Mutating an antibody Fv against a Bacillales carrier domain-containing protein

Target, a carrier domain-containing protein from Bacillales (possibly a single domain of it): MEKLNNRAGQTILRQVIGVISEQLSQSVVLPEDNFIEIGGDSLAAMKIKTELEAQLSTIVSIESIMLAETIGEFANDLEERVQP

Starting antibody Fv: VH: EVQLVESGGGLVQPGGSLRLSCAASGFTVKWYNINWVRQAPGKGLEWVGEIDTWQKKGTTHYAESVKGRFTISRDDSKNSLYLQMNSLKTEDTAVYYCAREPFYYGPFGSSTYPADPWGQGTTVTVSS VL: DIVMTQTPLSLSVTPGQPASISCKSSQSLEHPEIGSALNWVLQKPGQSPQRLIYEASKRDSGVPDRFSGSGSGTDFTLKISRVEAEDVGVYYCMQLKGPITFGQGTKLEIK

The predicted pose of the binder on its target:
């Protein structure tokens, strides 16, 4: 059955981008972006951590958000922890 | 500055093989679903296949007309995709484009999407 | 596969007049996470295709406001409120809910 594809399914990358977009009030957030360069700071990172922990039921560190070279890499590292 | 460039087209005999390349700049291919689309002379657009994001493990899907003959692959170190075409037929004659799908945020997020670039196309002619 | 049917297949318009193109899908294109999975694409003579409209009604960056998309479910429309010479080309609707499929194309010409 090939009626639906996985294009629109929730992924951790899409969840991460959504939370960052809302928290920074940025209408365009890309996997290539650096969190700090698009206006992220430690206060925003704390709020993003809290929201992601609630959505994903896993520990998210402020350092992982702040130090990742790109949002895509942060999301990839987070996905590895959440996968069974 | 987002760009896709196809290359590798040419003239080939029926039954032959050809490898097309799609080089990306201004974005990182593994984060996006990328499609191959072709257009036969004087005809409309026809989807050929896709490669999914790294989060969906780079799964590929193909149009029935090319399944088993064409293979899409991605080389993250070169930020490029490839279309390996085997057992070519005259009906495979077309201009081949690679195209990036927009990144979707989902129903609860921003509705703004980045541009959906298409390449310039590369011509494949399959003829005796 | 989701079948996309465009009408008309050819349209000849006097400059300054409106144009309307219909696209119907064999299945609903609505998705709870991405909305209407329907794009409009223009291929100008001698050029590669370029997106005009995404999510049925949202204009891409740099697309003039004389272009508007509407519709939902299985019925979609692209309108050009005032056709200009630069609008000539072939317009395709394109669904992204399943494996991508295109309408047959509508060739827009200036009369």

The site includes the target's helical residues Arg7, Leu13, Ile17 and Asn76, and its loop residues Pro31 and Glu32. At the start, heavy-chain Glu50 and Glu101 form salt bridges with target Arg7, while heavy-chain Phe103 covers target Leu13 and Ile17. Numbering is sequential along each chain.

All structures and binding changes here are computed predictions, not laboratory measurements. Each trial is compared with its parent, the best design so far.

Trial 1 puts lysine in place of heavy-chain Trp54, threonine in place of heavy-chain Gln55, phenylalanine in place of heavy-chain Tyr113 and tyrosine in place of light-chain Pro99. The calculation favors the set, which becomes the parent. Lys54 still rests on target Asn76 but lacks tryptophan's hydrogen bond. Thr55 keeps target Leu13 and trades a hydrogen bond to target Glu79 for packing against it and Asn76. Tyr99 reaches target Lys3, while Phe113 makes no lasting contact. The binder also shifts, pairing heavy-chain Lys30 with target Glu73, so no single mutation can take the credit.

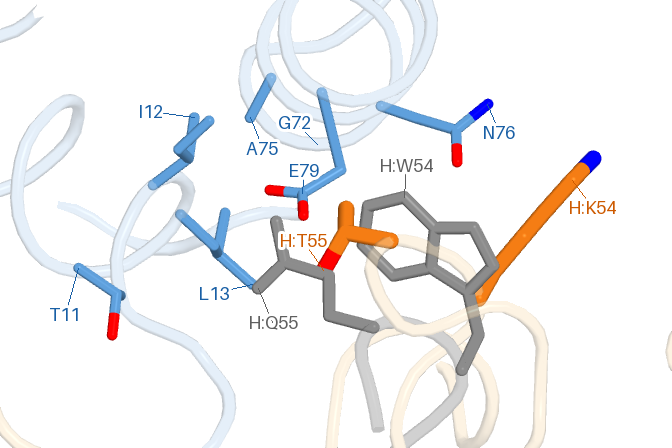
Threonine and lysine in place of heavy-chain Gln55 and Trp54 (old side chains gray, new orange), near target Leu13, Asn76 and Glu79 (blue). These views use one predicted model apiece and draw its polar contacts as dashes; the text counts only contacts that most of the models share.

Trial 2 puts tyrosine in place of heavy-chain Thr28 and glutamine in place of light-chain Gly98. It comes out far behind in the prediction. Tyr28 preserves the packing and backbone hydrogen bond with target Glu32, Gln98 only grazes the target, as glycine did, and heavy-chain Thr55 loses target Glu79. These small differences do not explain so large a drop.

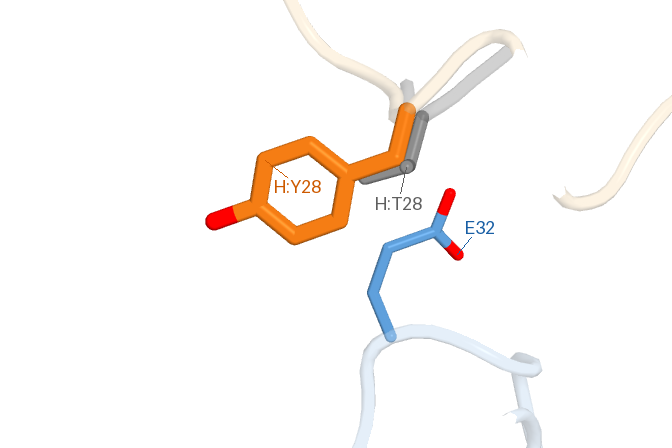
Tyrosine in place of heavy-chain Thr28, beside target Glu32.

Trial 3 introduces aspartate in place of both heavy-chain Trp31 and light-chain Tyr99. It underperforms badly in silico, with no reliable binding arrangement. In the parent, Trp31 lies across target Pro31, Gly72, Glu73 and Asn76, and Tyr99 meets target Lys3. Short, charged side chains probably cannot replace those broad aromatic surfaces.

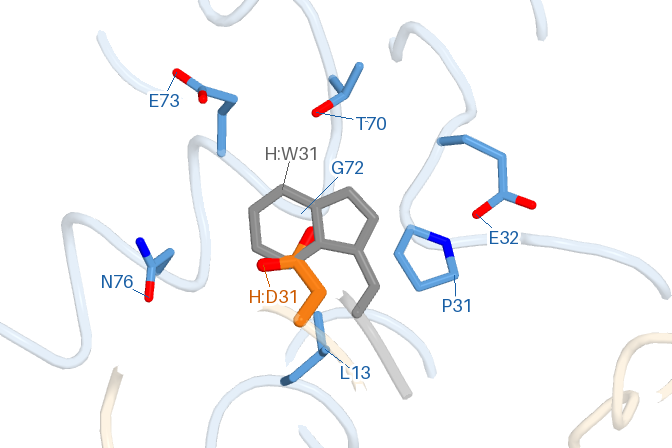
Aspartate in place of heavy-chain Trp31, with target Pro31, Gly72 and Glu73.

Trial 4 changes the heavy chain: valine in place of Lys30, tyrosine in place of Trp31 and phenylalanine in place of Tyr105. The calculation strongly disfavors it. Val30 cannot keep the salt bridge to target Glu73. Tyr31 hydrogen-bonds to target Thr70 but leaves Glu73 and Asn76, and Phe105 holds target Ile17 but loses Val29. Giving up both charge pairing and packing at target Glu73 is a plausible cost.

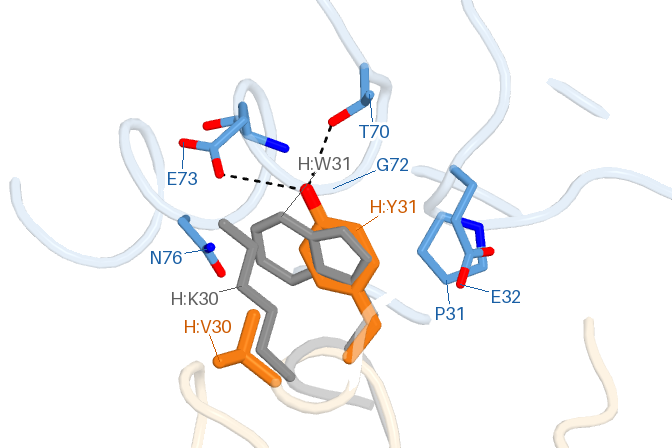
Valine and tyrosine in place of heavy-chain Lys30 and Trp31, near target Thr70 and Glu73.

Trial 5 tries phenylalanine in place of heavy-chain Trp31, leucine in place of light-chain Lys97 and proline in place of light-chain Tyr99. The design falls behind in the prediction. Phe31 keeps much of tryptophan's footprint, but it and heavy-chain Lys54 and Thr55 all lose target Asn76. Pro99 gives up target Lys3. Smaller side chains seem to leave both patches less well covered.

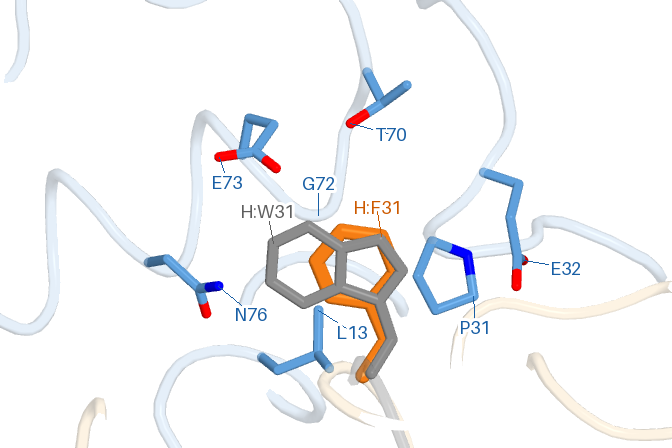
Phenylalanine in place of heavy-chain Trp31, with target Pro31, Glu73 and Asn76.

Trial 6 puts serine in place of heavy-chain Lys56, phenylalanine in place of heavy-chain Tyr104 and leucine in place of light-chain Lys97. It outperforms the parent in silico, and all three mutations carry forward. Where Tyr104 only brushed target Arg14, Phe104 packs against it and makes a backbone hydrogen bond. Ser56 and Leu97 remain marginal contacts. Better seating of the loop around Phe104 may explain the gain, though that mutation is not tested alone.

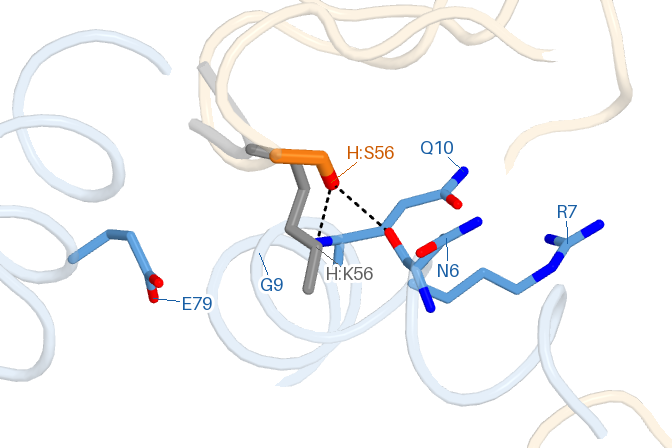
Serine in place of heavy-chain Lys56, near target Asn6, Gly9 and Gln10.

Trial 7 puts aspartate in place of heavy-chain Trp31 and alanine in place of heavy-chain Ser56. The pair is heavily disfavored by the calculation. Asp31 hydrogen-bonds to target Asn76 but uncovers Gly72 and Glu73, and heavy-chain Thr28 lets go of target Glu32. New contacts, including Ala56 against target Thr11, apparently do not compensate.

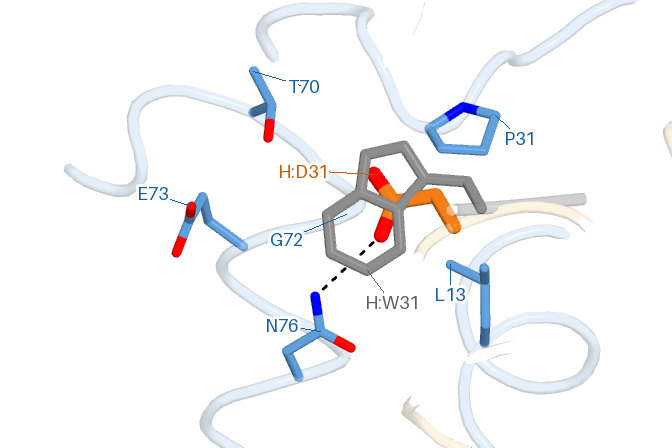
Aspartate in place of heavy-chain Trp31, among target Leu13, Pro31 and Asn76.

Trial 8 makes three heavy-chain mutations: isoleucine in place of Thr28, aspartate in place of Trp31 and glutamine in place of Thr55. It trails far behind in the prediction. In the parent, Thr28 holds target Glu32, and Trp31 and Thr55 share target Asn76. The new complex is too uncertain to show which contacts survive.

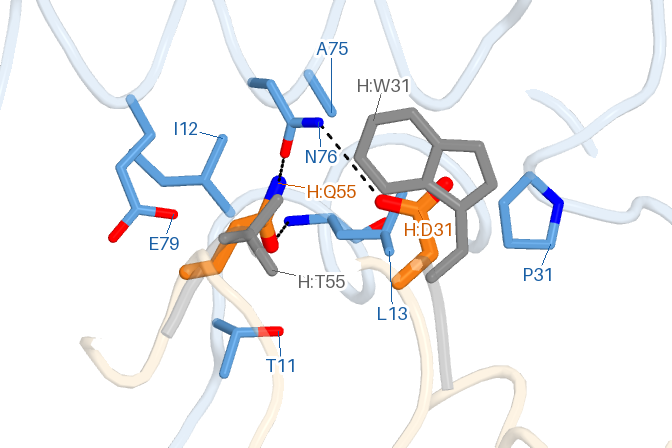
Aspartate and glutamine in place of heavy-chain Trp31 and Thr55, with target Leu13, Pro31 and Asn76.

Trial 9 combines aspartate in place of heavy-chain Trp31 with threonine in place of light-chain Gly98. It greatly underperforms in silico and yields no dependable structure. Gly98 only skims target Lys3 in the parent, so the missing tryptophan is a likely cause, although glycine may also allow a backbone shape that threonine resists.

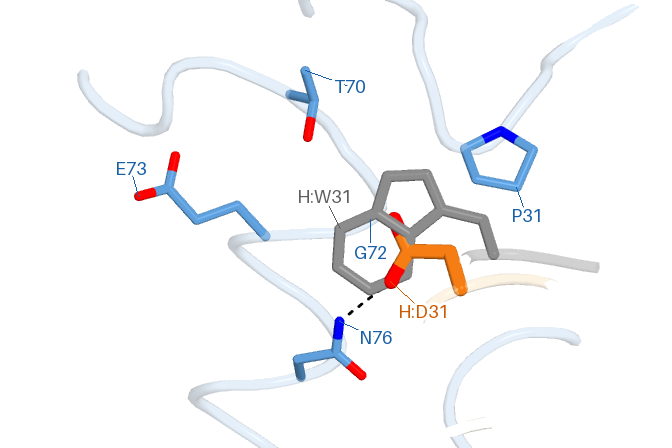
Aspartate in place of heavy-chain Trp31, with target Pro31, Thr70 and Gly72.

Trial 10 puts glutamate in place of heavy-chain Thr53 and isoleucine in place of heavy-chain Pro114. It comes out ahead in the prediction and becomes the parent. Thr53 barely reached target Gln10, whereas Glu53 lies against target Leu13, presumably using its nonpolar stem. Ile114 just brushes target Leu30. Heavy-chain Trp31 also gains target Leu13, and heavy-chain Thr55 hydrogen-bonds to that leucine's backbone. Together the mutations seem to tighten the fit around this hydrophobic residue.

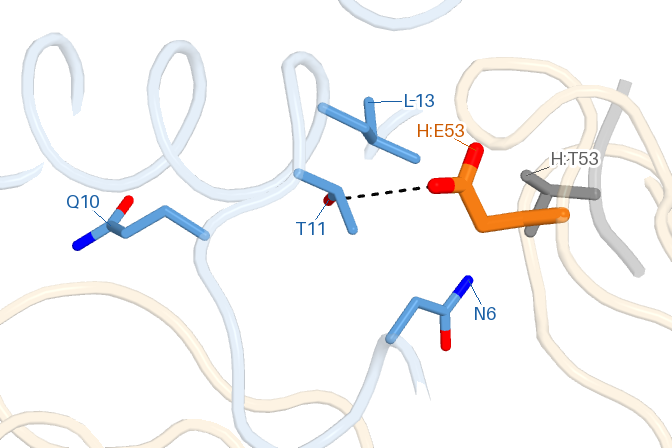
Glutamate in place of heavy-chain Thr53, near target Gln10 and Leu13.

Trial 11 tries aspartate in place of heavy-chain Trp31 and leucine in place of heavy-chain Ser111. The calculation disfavors it by a wide margin. Asp31 retains only target Pro31, and Leu111, like serine, makes no lasting contact. The binder shifts, breaking the bridge from heavy-chain Lys30 to target Glu73. New salt bridges to target Arg14 and Glu32 appear a poor exchange for the lost packing.

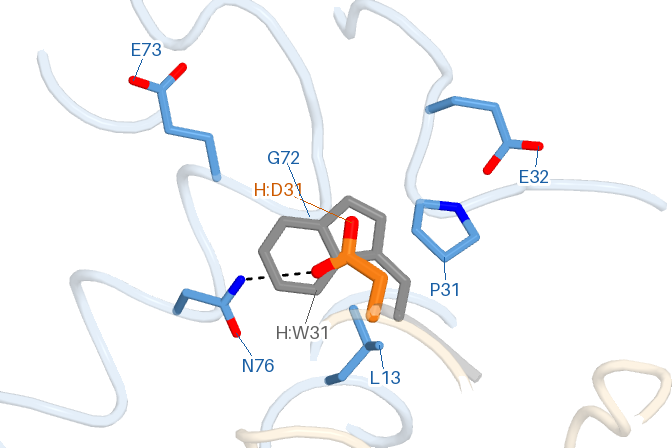
Aspartate in place of heavy-chain Trp31, with target Pro31, Glu32 and Glu73.

Trial 12 puts aspartate in place of heavy-chain Trp31 and threonine in place of heavy-chain Asp52. It lands far behind in the prediction. Asp31 touches target Pro31 and hydrogen-bonds to Asn76, but leaves the rest of tryptophan's patch. Thr52 loses the hydrogen bond and packing with target Asn6, so both mutations may contribute.

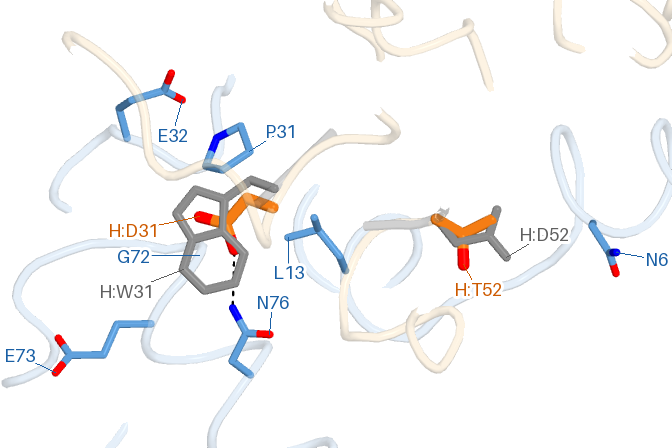
Aspartate and threonine in place of heavy-chain Trp31 and Asp52, near target Asn6, Pro31 and Asn76.

Trial 13 puts phenylalanine in place of heavy-chain Trp31, valine in place of heavy-chain Thr55, aspartate in place of light-chain Glu33 and phenylalanine in place of light-chain Tyr99. The set underperforms in silico. Phe31 loses target Leu13 and Asn76. Val55 has threonine's shape but no hydroxyl, and the hydrogen bond to target Leu13 disappears. Phe99 loses target Lys3, while Asp33 stays peripheral. Conservative mutations, it seems, can add up to a clear loss.

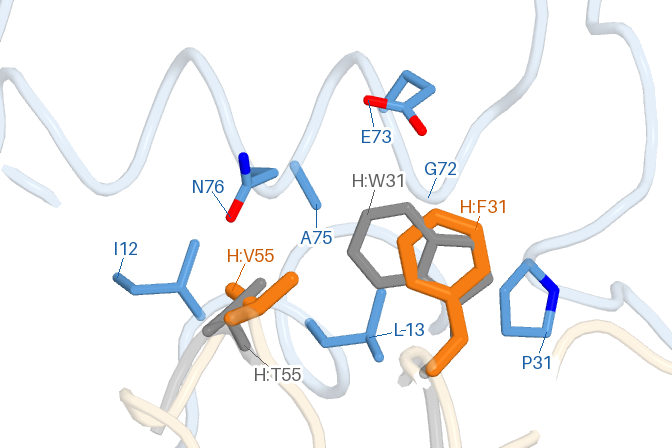
Phenylalanine and valine in place of heavy-chain Trp31 and Thr55, near target Leu13, Ala75 and Asn76.

Trial 14 introduces aspartate in place of heavy-chain Trp31, lysine in place of light-chain Glu33 and threonine in place of light-chain Gly98. It is strongly disfavored by the calculation. Asp31 gives up target Leu13, Gly72 and Glu73. Thr98 keeps glycine's backbone hydrogen bond to target Arg7 but not the one to Asn5, and Lys33 hardly meets the target. Salt bridges gained elsewhere do not appear to offset these losses.

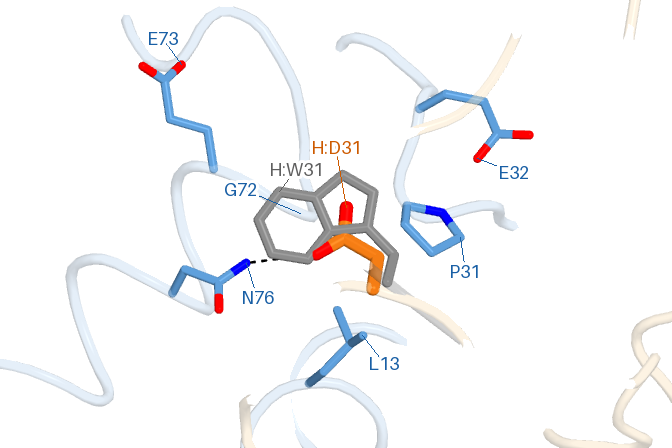
Aspartate in place of heavy-chain Trp31, with target Leu13, Gly72 and Asn76.

Trial 15 puts aspartate in place of heavy-chain Trp31, serine in place of both heavy-chain Phe108 and light-chain Gly98, and leucine in place of light-chain Tyr99. It comes out far behind in the prediction, and the binder cannot be placed with confidence. The parent's rings at Trp31, Phe108 (on target Gly18 and Glu22) and Tyr99 (on target Lys3 and Asn5) all go at once, probably removing too much packing.

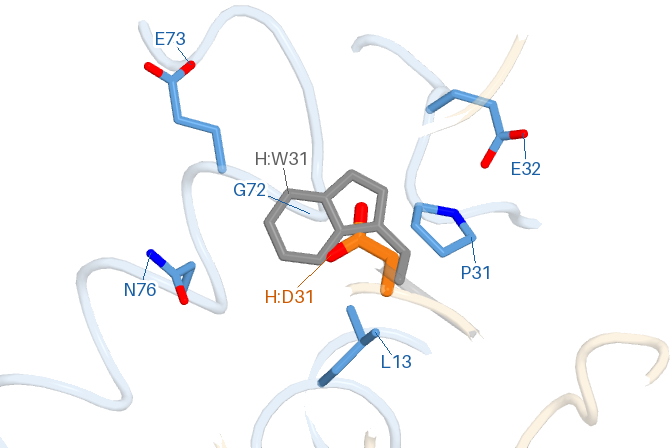
Aspartate in place of heavy-chain Trp31, with target Leu13, Pro31 and Glu73.

The best design is that of trial 10, which also carries the mutations of trials 1 and 6. It far outperforms the start in silico, and its interface is predicted with confidence.

Final Fv: VH: EVQLVESGGGLVQPGGSLRLSCAASGFTVKWYNINWVRQAPGKGLEWVGEIDEKTSKGTTHYAESVKGRFTISRDDSKNSLYLQMNSLKTEDTAVYYCAREPFFYGPFGSSTFIADPWGQGTTVTVSS VL: DIVMTQTPLSLSVTPGQPASISCKSSQSLEHPEIGSALNWVLQKPGQSPQRLIYEASKRDSGVPDRFSGSGSGTDFTLKISRVEAEDVGVYYCMQLLGYITFGQGTKLEIK

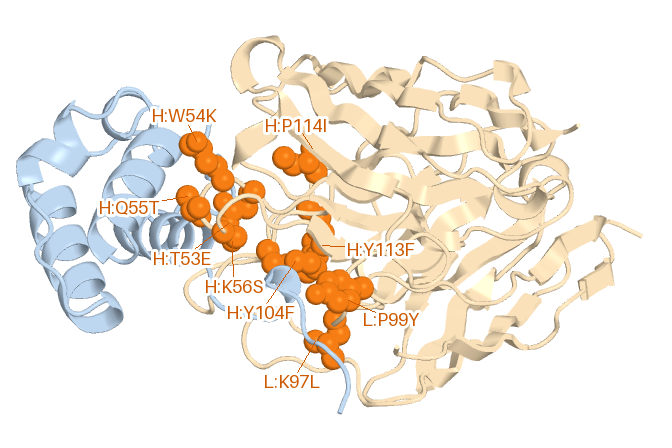
The final complex, with the target pale blue, the binder pale orange and side chains that differ from the start as orange spheres.

For this target, the predictions favor tryptophan at heavy-chain position 31, spanning target Leu13, Pro31, Gly72, Glu73 and Asn76. Every design with aspartate or a smaller ring there falls behind, although each carries other mutations too. Around it, they favor heavy-chain Thr28 and Tyr32 on target Glu32, a positive heavy-chain Lys30 opposite target Glu73, and the long Glu53 and hydroxyl-bearing Thr55 of the heavy chain around target Leu13.

Aromatic heavy-chain residues 103, 104, 105 and 108 cover the target's helical surface from Leu13 to Glu22. Target Arg7 is met by acidic heavy-chain Glu50 and Glu101, and target Asn6 by heavy-chain Asp52. Beside them, the predictions favor light-chain Gly98 for its backbone hydrogen bonds and light-chain Tyr99 for its packing. They argue against enlarging that glycine, shrinking the tryptophan, or trading broad aromatic contact for extra salt bridges.